# Reading an antibody interface on a CENP-V/GFA protein

A histidine sits on a strand of the target, next in line to a phenylalanine and a tyrosine, offering a ring that can both pack and hydrogen-bond. The target is a CENP-V/GFA domain-containing protein from Neisseriales, and the binder is an antibody Fv. All structures and binding effects here are a prediction model's presumably sensible estimates, and none has been measured.

Target: MSSILHGGCLCGAVHYRVHGQPFHVTHCHCVSCRKASGAAFVTWFTVRLIELEWLGEKPLFYHSSTAALRGFCPHCGATLSYQHESDPDDIDLTAASLDMPDVLVPEFHIWWQDHISWGEPQQQAVLPVHARSRD

Starting design: VH: EVQLVESGGGLVQPGGSLRLSCAASGFTFSFFFMNWVRQAPGKGLEWVGQIESKGFGYTTHYAESVKGRFTISRDDSKNSLYLQMNSLKTEDTAVYYCARRSEYLQNGMDYWGQGTTVTVSS VL: DIVMTQTPLSLSVTPGQPASISCKSSQSLLFLRVLDYLNWVLQKPGQSPQRLIYEASERSSGVPDRFSGSGSGTDFTLKISRVEAEDVGVYYCMQTRKLITFGQGTKLEIK

A model of the two together, with the target as the first chain:
């Protein structure tokens, strides 16, 4: 029995559900992912396009190249998806946009050659941890 | 107030050359793909070619009917698009329009100039 | 090349009546199952072309809601719910999926 996963943007305008098993749960460090999201890296999970259902409003899609689309919420700007012509039946979704992201287990890092030196906690000295904001 | 103004059209003999210009204003020119589209007298619209924006690397594409004879270029510092037309043929006679296309490629060409007329006749 | 075929090529409509124009592409214009690269362009007499519809169904700013686009993949339709005198001109469908090509145009006249 396949699980159903739900996710969406910050403001709630764009929402989705996935009917299937995610695969290729991956931390991507490429420059395009960093600049598109403003994050040090983006964790993606992949599903078959036929398993994905966009709910509410659809994402706005930007061509990061003639072969690639990046989907995001047109109201709040949340990064949601990535698609490329080389894998036309697949879509990547941001793991952090899931309602329950902890069900995923990341498998590997890709585009490590582009990583930010301070962007992976395992690569630097232990930092103080606060359960909430400082002070 | 987006504006696109074509110029440089005129009468030229077959085998000759002509250079068209398109002056852009009212928008950030370097963020847009730019296109040339032509319309022969009494005929429909025909795409001539496209030059991509700065962010896409300025790559050019051409209709087969003009490939090898026409060259599209742009100068973002002057907000200008150019069409160099060489080895002109009578079938190149048309009104030539410039049109912009956003980097949201599904949006098509959202603004068109007034056109400039090229007549190729002996 | 993707060939765009419009029907009819000429249309004469009584003011206030609906009009419908069909556009068929030789290949699917649906990109990655999310975007249809189909546009409708109007050229009024003596004027430059202007975009009416993009992404198959999205109206450009300032385009009245009596214009609507529909369809996906290879089959697209432009409808005008009630034709007005100002709607006279030549309507082109245009694809931007692979390079750019136009349909032959549909001349709309008032009768």
């Amino acid at each position: 029995m396949s699980s159903i996963l739900h996710g969406g943007c910050l403001c709630g305008a764009v929402h989705y559900r996935v009917h299937g098993q995610p695969f290729h749960v991956t931390h991507c460090h490429c420059v395009s992912c960093r600049k598109a999201s403003g994050a040090a890296f983006v964790t993606w999970f992949t599903v078959r396009l036929i398993e994905l259902e966009w709910l509410g409003e659809k994402p706005l899609f930007y061509h990061s190249s003639t072969a690639a689309l990046r989907g995001f919420c047109p109201h709040c700007g949340a990064t949601l998806s990535y698609q490329h012509e080389s894998d036309p039946d697949d879509i990547d979704l941001t793991a952090a946009s899931l309602d329950m992201p902890d069900v995923l287990v990341p498998e590997f890092h890709i585009w490590w050659q582009d990583h930010i030196s301070w962007g992976e906690p395992q690569q630097q000295a232990v930092l103080p941890v606060h359960a909430r904001s400082r002070d | 107030e987006v504006q696109l103004v074509e110029s440089g059209g005129g009468l030229v003999q077959p085998g000759g050359s002509l250079r068209l210009s398109c002056a852009a204003s009212g928008f950030t020119f370097s963020f847009f793909f730019m296109n040339w589209v032509r319309q022969a007298p009494g005929k429909g619209l025909e795409w001539v070619g496209q030059i991509e924006s700065k962010g896409f690397g300025y790559t050019t594409h051409y209709a087969e009917s003009v490939k090898g004879r026409f060259t599209i270029s742009r100068d973002d510092s002057k907000n200008s698009l150019y069409l160099q037309m060489n080895s002109l043929k009578t079938e190149d006679t048309a009104v030539y329009y410039c049109a912009r296309r956003s980097e949201y490629l599904q949006n098509g060409m959202d603004y068109w100039g007034q056109g400039t007329t090229v007549t190729v006749s002996s | 090349d993707i060939v765009m075929t419009q029907t009819p090529l000429s249309l004469s409509v009584t003011p206030g009546q609906p009009a419908s124009i069909s556009c068929k592409s030789s290949q699917s214009l649906l990109f990655l199952r999310v975007l249809d690269y189909l546009n409708w362009v109007l050229q009024k007499p003596g004027q430059s072309p202007q975009r009416l519809i993009y992404e198959a169904s999205e109206r450009s700013s300032g385009v009245p809601d009596r214009f609507s686009g529909s369809g996906s993949g290879t089959d697209f339709t432009l409808k005008i719910s009630r034709v007005e005198a100002e709607d006279v001109g030549v309507y082109y469908c245009m694809q931007t999926r692979k390079l750019i090509t136009f349909g032959q145009g549909t001349k709309l006249e008032i009768k």

Numbering is sequential along each chain, and binder residues are marked heavy or light. Heavy CDR-H3 lies along target L60 to H63, the histidine in question, and CDR-H2 reaches target S65 and T66. Light CDR-L1 covers target L69 and the stretch around E85. Each variant is compared with the parent, the best design so far.

## 1. What does light L32I/Y37F do?

The prediction is a large loss, with no reliable pose. In the parent, light L32 rests against target L69, Q83, H84, E85 and P88, and its backbone hydrogen-bonds to Q83. Light Y37 hydrogen-bonds to target H63. Isoleucine branches nearer the backbone and may fit poorly, while phenylalanine lacks the hydroxyl, but their effects cannot be separated.

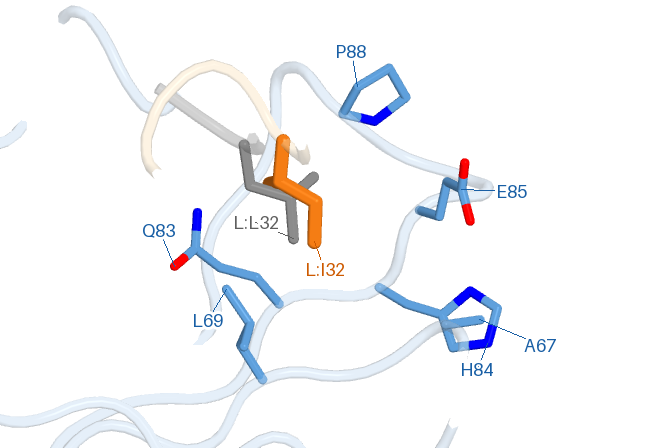
Light L32I near target L69, Q83, H84, E85 and P88, with the old side chain gray, the new one orange and target residues blue. Only one of the repeated predictions is pictured each time, with dashes for its possible hydrogen bonds; a bond that most other predictions lack is treated as absent in the text.

## 2. How does heavy L105R/light F31V fare?

It is expected to hurt badly, and the complex cannot be placed with confidence. Heavy L105 and light F31 both touch target H63 in the parent, and the phenyl ring also meets target A67, L69 and E85. Adding a charge while shrinking that ring to valine plausibly spoils the nonpolar cover around the histidine.

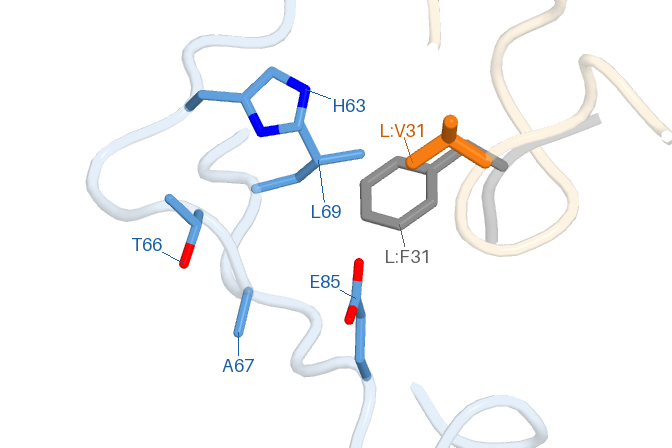
Light F31V beside target H63, A67, L69 and E85.

## 3. What follows from heavy E52R/light F31S?

A large predicted loss follows, leaving the pose uncertain. Heavy E52 in CDR-H2 only grazes target T66, whereas light F31 packs broadly. Trading its ring for a small, polar serine is the likelier cause, although the charge reversal may contribute.

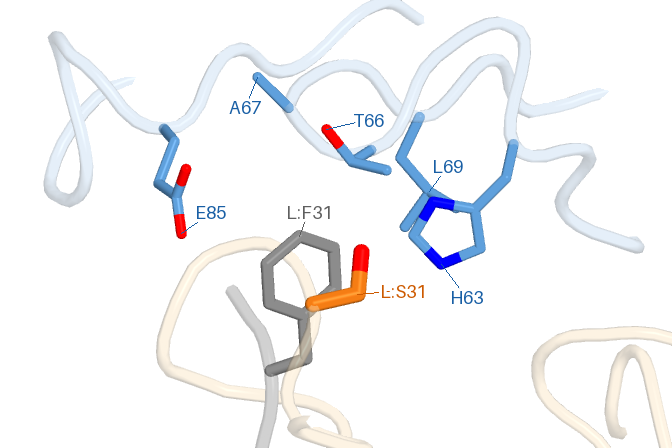
Light F31S with target H63, T66, A67, L69 and E85.

## 4. What is the effect of light F31H/R33D?

The pair is predicted to be strongly deleterious, and no dependable structure emerges. Histidine keeps a ring at light 31, but a more polar one for target A67 and L69. Light R33 touches target L49 and forms a salt bridge with target D89, which an aspartate might repel. Either replacement could be responsible.

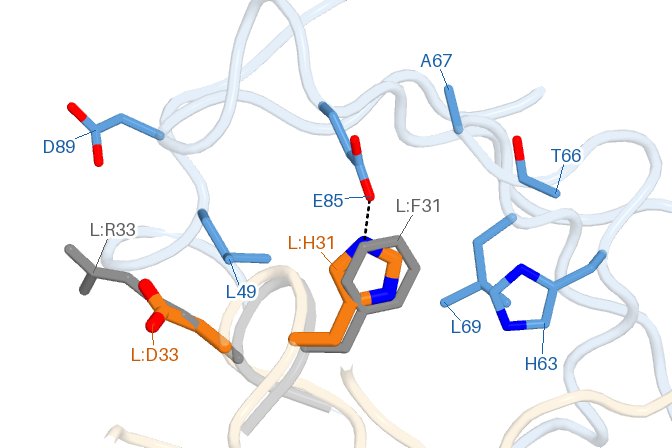
Light F31H/R33D among target L49, H63, L69, E85 and D89.

## 5. Does light L32N/R33H help or hurt?

It is expected to hurt greatly, and its contacts cannot be read reliably. Asparagine is close to leucine in size but polar, so it may sit poorly against target L69 and P88. Light R33H changes the adjoining residue too, so that explanation remains an inference.

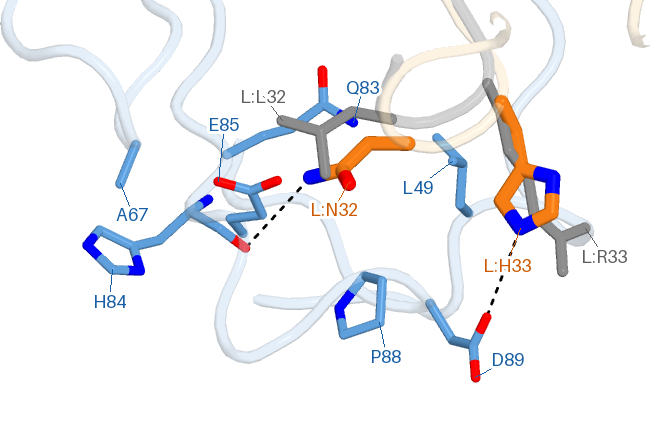
Light L32N/R33H near target L49, Q83, H84, E85, P88 and D89.

## 6. How does light R33A/L35F compare?

It is predicted to be neutral, and the parent stays. Light A33 gives up the salt bridge to target D89 and only brushes target L49. Light F35 lies against target F61 and L69 as leucine does, and light V34 gains contact with L69. The salt bridge appears dispensable, unless the altered packing offsets its loss.

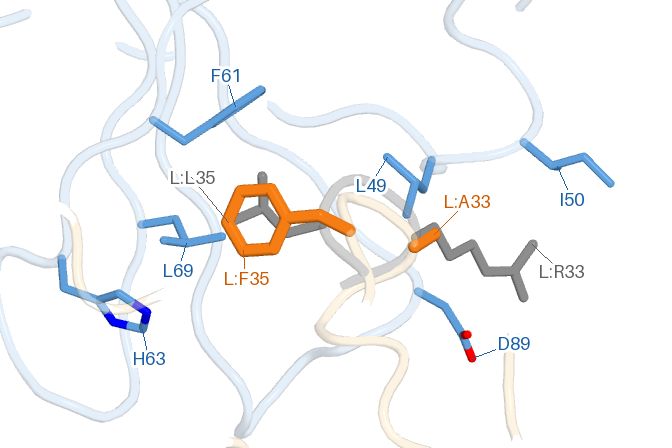
Light R33A/L35F with target L49, F61, L69 and D89.

## 7. What happens with light R33G/Y37A?

This is a predicted gain, and the variant becomes the parent. Light G33 loses the bridge to target D89 and hardly reaches target L49. Light A37 loses both the hydrogen bond and the packing with target H63. These lost contacts do not explain the gain, though smaller side chains might let CDR-L1 settle more comfortably.

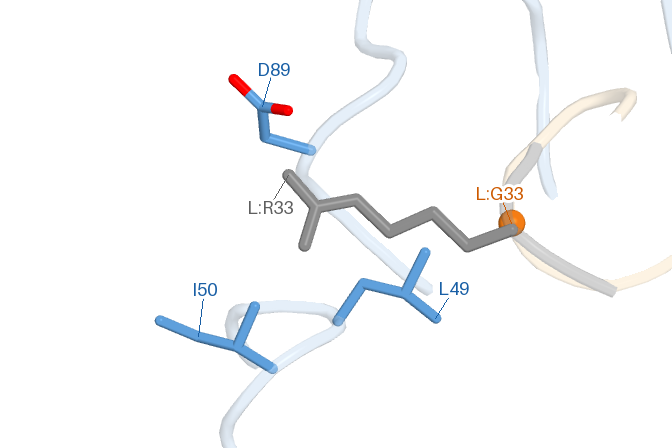
Light R33G beside target L49, I50 and D89.

## 8. What does heavy F56S/L105T do?

A large loss is predicted, with no trustworthy pose. In the parent, heavy F56 spans target H63, S65 and T66, while heavy L105 meets H63 and T66. Two smaller, hydroxyl-bearing side chains probably cover this patch too thinly.

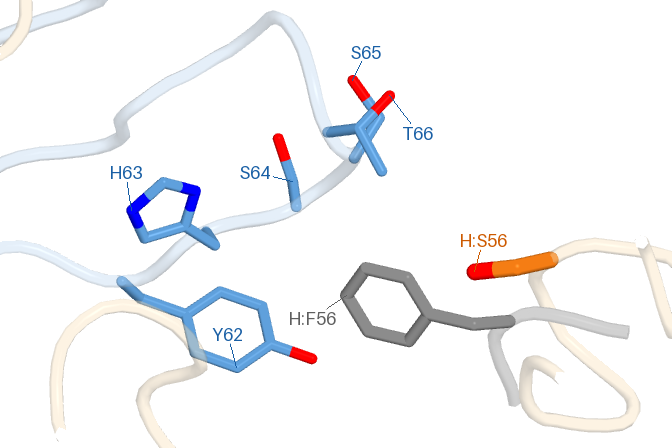
Heavy F56S near target H63, S64, S65 and T66.

## 9. How does heavy F56H/light R97Y fare?

It is expected to hurt severely, and the binding mode is unresolved. Histidine makes the ring over target H63, S65 and T66 smaller and more polar. Tyrosine cannot keep the salt bridge from light R97, in CDR-L3, to target E85. This variant alone cannot divide the blame.

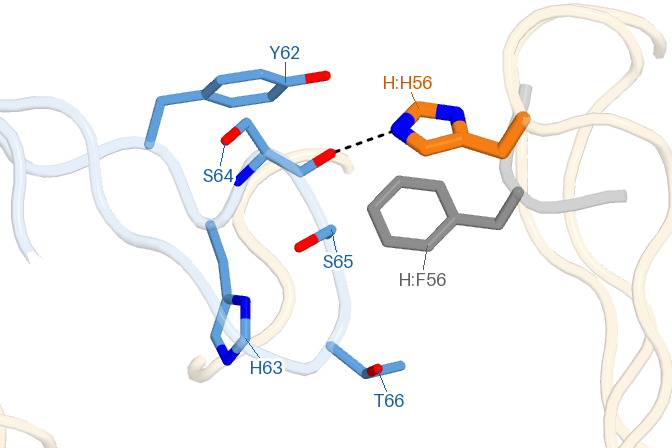
Heavy F56H beside target H63, S65 and T66.

## 10. What comes of heavy Y104F/L105S?

The outcome is a large predicted loss, without a credible pose. Heavy Y104 nestles among target L60, F61, Y62 and F72, and phenylalanine removes only its hydroxyl. Serine removes most of the heavy L105 surface facing target H63 and T66. That is the bigger chemical change, but the hydroxyl may matter too.

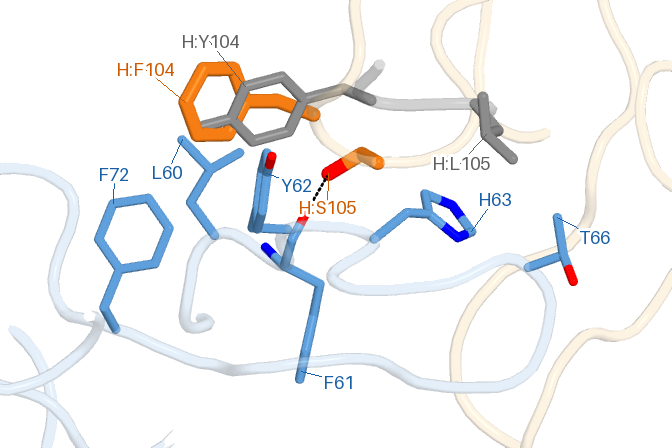
Heavy Y104F/L105S with target L60, F61, Y62, H63, T66 and F72.

## 11. What is the effect of heavy Y104D/light F31H?

These replacements are predicted to be highly deleterious, and the pose is uncertain. Aspartate puts a short, charged group where heavy Y104 meets the target's leucine and aromatic cluster. Light F31H adds polarity beside target A67 and L69, so packing probably suffers on both chains.

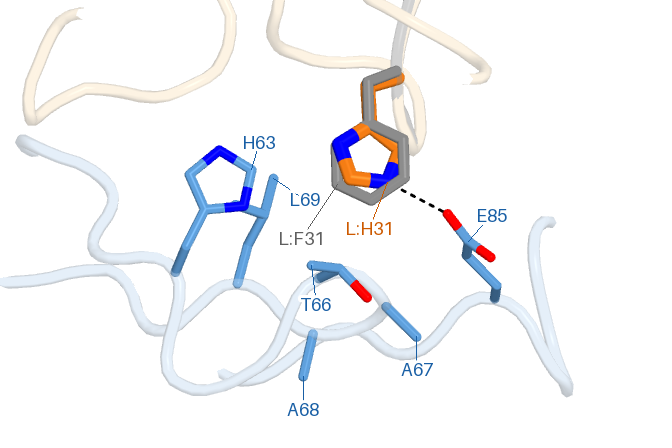
Light F31H near target H63, A67, L69 and E85.

## 12. Does heavy Q106Y/light L35I help or hurt?

It is expected to hurt a great deal, leaving no dependable contacts to inspect. Heavy Q106 hydrogen-bonds to the backbone of target F61, a geometry that bulky tyrosine is unlikely to reproduce. Isoleucine may also disturb the fit of light 35 against target F61 and L69.

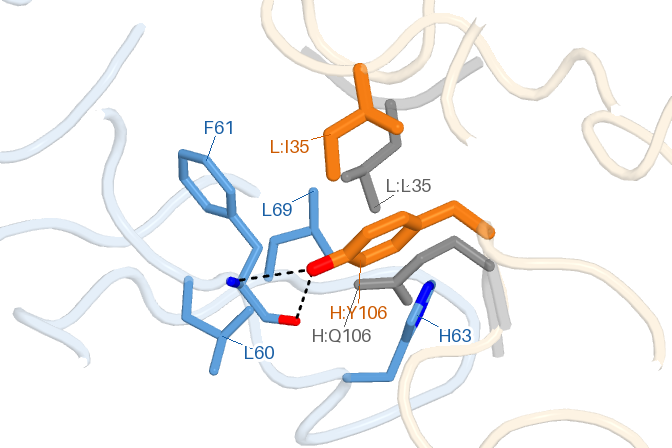
Heavy Q106Y/light L35I beside target L60, F61, H63 and L69.

## 13. What happens with heavy Y104K/light G33I?

The predicted loss is large, and the complex has no convincing arrangement. Lysine offers a flexible, charged chain where heavy Y104 presents a flat ring to the target's aromatics. Light G33 scarcely touches target L49, but isoleucine there could restrict the loop's shape.

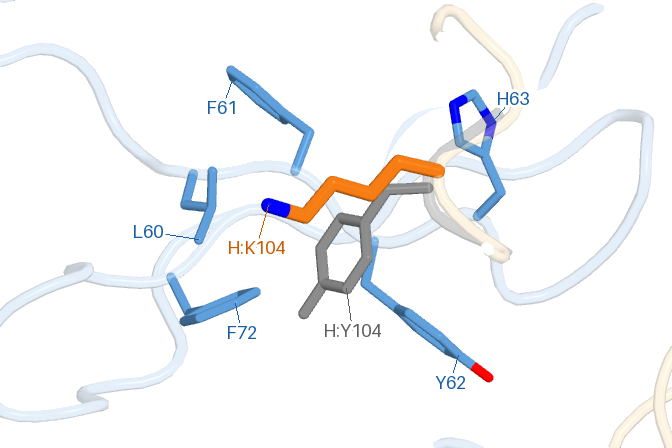
Heavy Y104K among target L60, F61, Y62 and F72.

## 14. How does heavy F56H/M109I compare?

It is predicted to be deleterious, so the parent stays. Heavy H56 only skims target H63, S64 and S65, where phenylalanine lies against H63, S65 and T66. Heavy E103 loses its hydrogen bond and packing with target Y62, while heavy F33 picks up target T66. Looser packing may explain the loss, though heavy 109, with no steady target contact in either form, could act through the shape of CDR-H3.

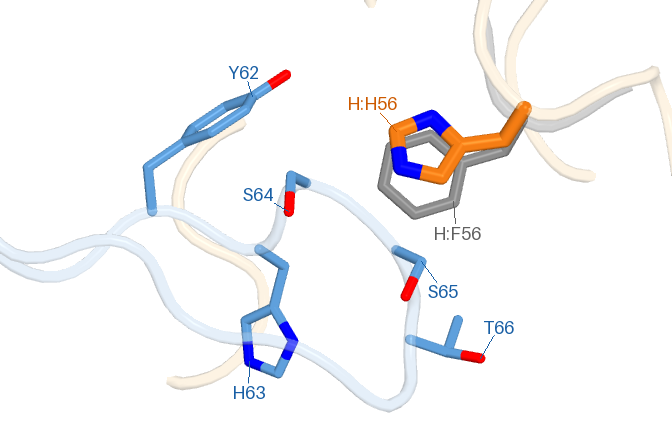
Heavy F56H with target Y62, H63, S64, S65 and T66.

## 15. What follows from heavy E103Y/light R97Y?

The pair is expected to help, and both replacements pass into the parent. Heavy Y103 still contacts target Y62, without glutamate's hydrogen bond. Light Y97 loses the bridge to target E85 and makes no lasting contact. Heavy F33 gains target T66, and heavy F56 leaves target H63. Aromatic packing against Y62 is a plausible source of the gain, but neither replacement is tested alone.

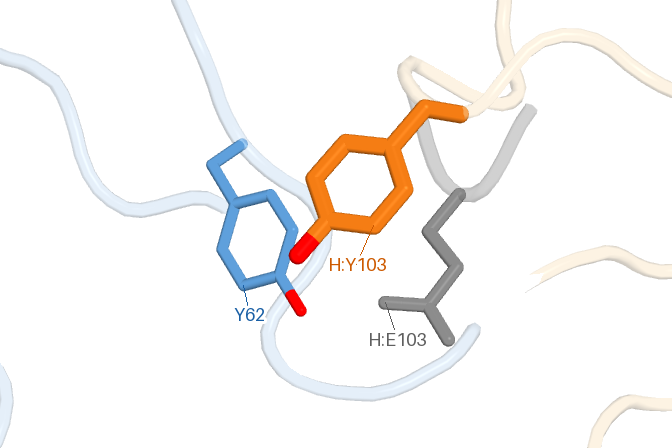
Heavy E103Y beside target Y62.

## 16. What does light L35Y/Y97R do?

It is predicted to be beneficial and becomes the parent. Light Y35 trades leucine's packing against target F61 and L69 for a hydrogen bond to target H63, and light R97 restores the salt bridge to target E85. Contact with target L69 shifts from light L32 to light V34. Either polar interaction, or both, could account for the gain.

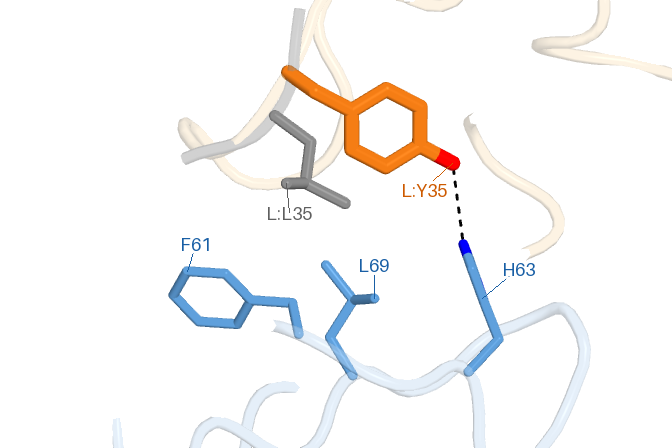
Light L35Y near target F61, H63 and L69.

## What the target asks of a binder

Variant 16 is the best design overall, a large predicted gain over the start. It carries heavy E103Y and light R33G/L35Y/Y37A.

Final design: VH: EVQLVESGGGLVQPGGSLRLSCAASGFTFSFFFMNWVRQAPGKGLEWVGQIESKGFGYTTHYAESVKGRFTISRDDSKNSLYLQMNSLKTEDTAVYYCARRSYYLQNGMDYWGQGTTVTVSS VL: DIVMTQTPLSLSVTPGQPASISCKSSQSLLFLGVYDALNWVLQKPGQSPQRLIYEASERSSGVPDRFSGSGSGTDFTLKISRVEAEDVGVYYCMQTRKLITFGQGTKLEIK

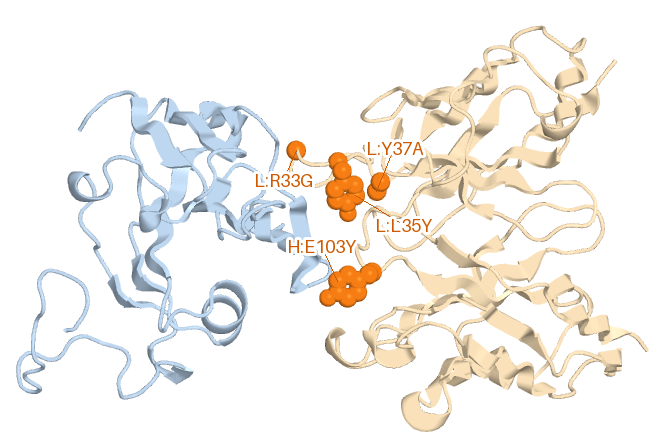
The whole final complex, with the target pale blue, the binder pale orange and side chains that differ from the start as orange spheres.

The predictions favor aromatic and nonpolar cover from target L60 to T66: tyrosines at heavy 103 and 104 around target Y62, leucine at heavy 105 against target H63, and phenylalanine at heavy 56 over target S64 to T66. Light F31 and L32 extend that cover toward target L69, E85 and P88.

They also favor a design with well-placed polar links: heavy Q106 to the backbone of target F61, light Y35 to target H63, and light R97 to target E85. Light 33 and 37 can be small, and a salt bridge to target D89 appears unnecessary.

They argue against smaller polar or charged side chains at heavy 56, 104 and 105 and at light 31 and 32. Even nonpolar swaps at light 31 and 32 accompany large predicted losses. Because every replacement comes paired with another, these preferences are firmer as a pattern than at any single position.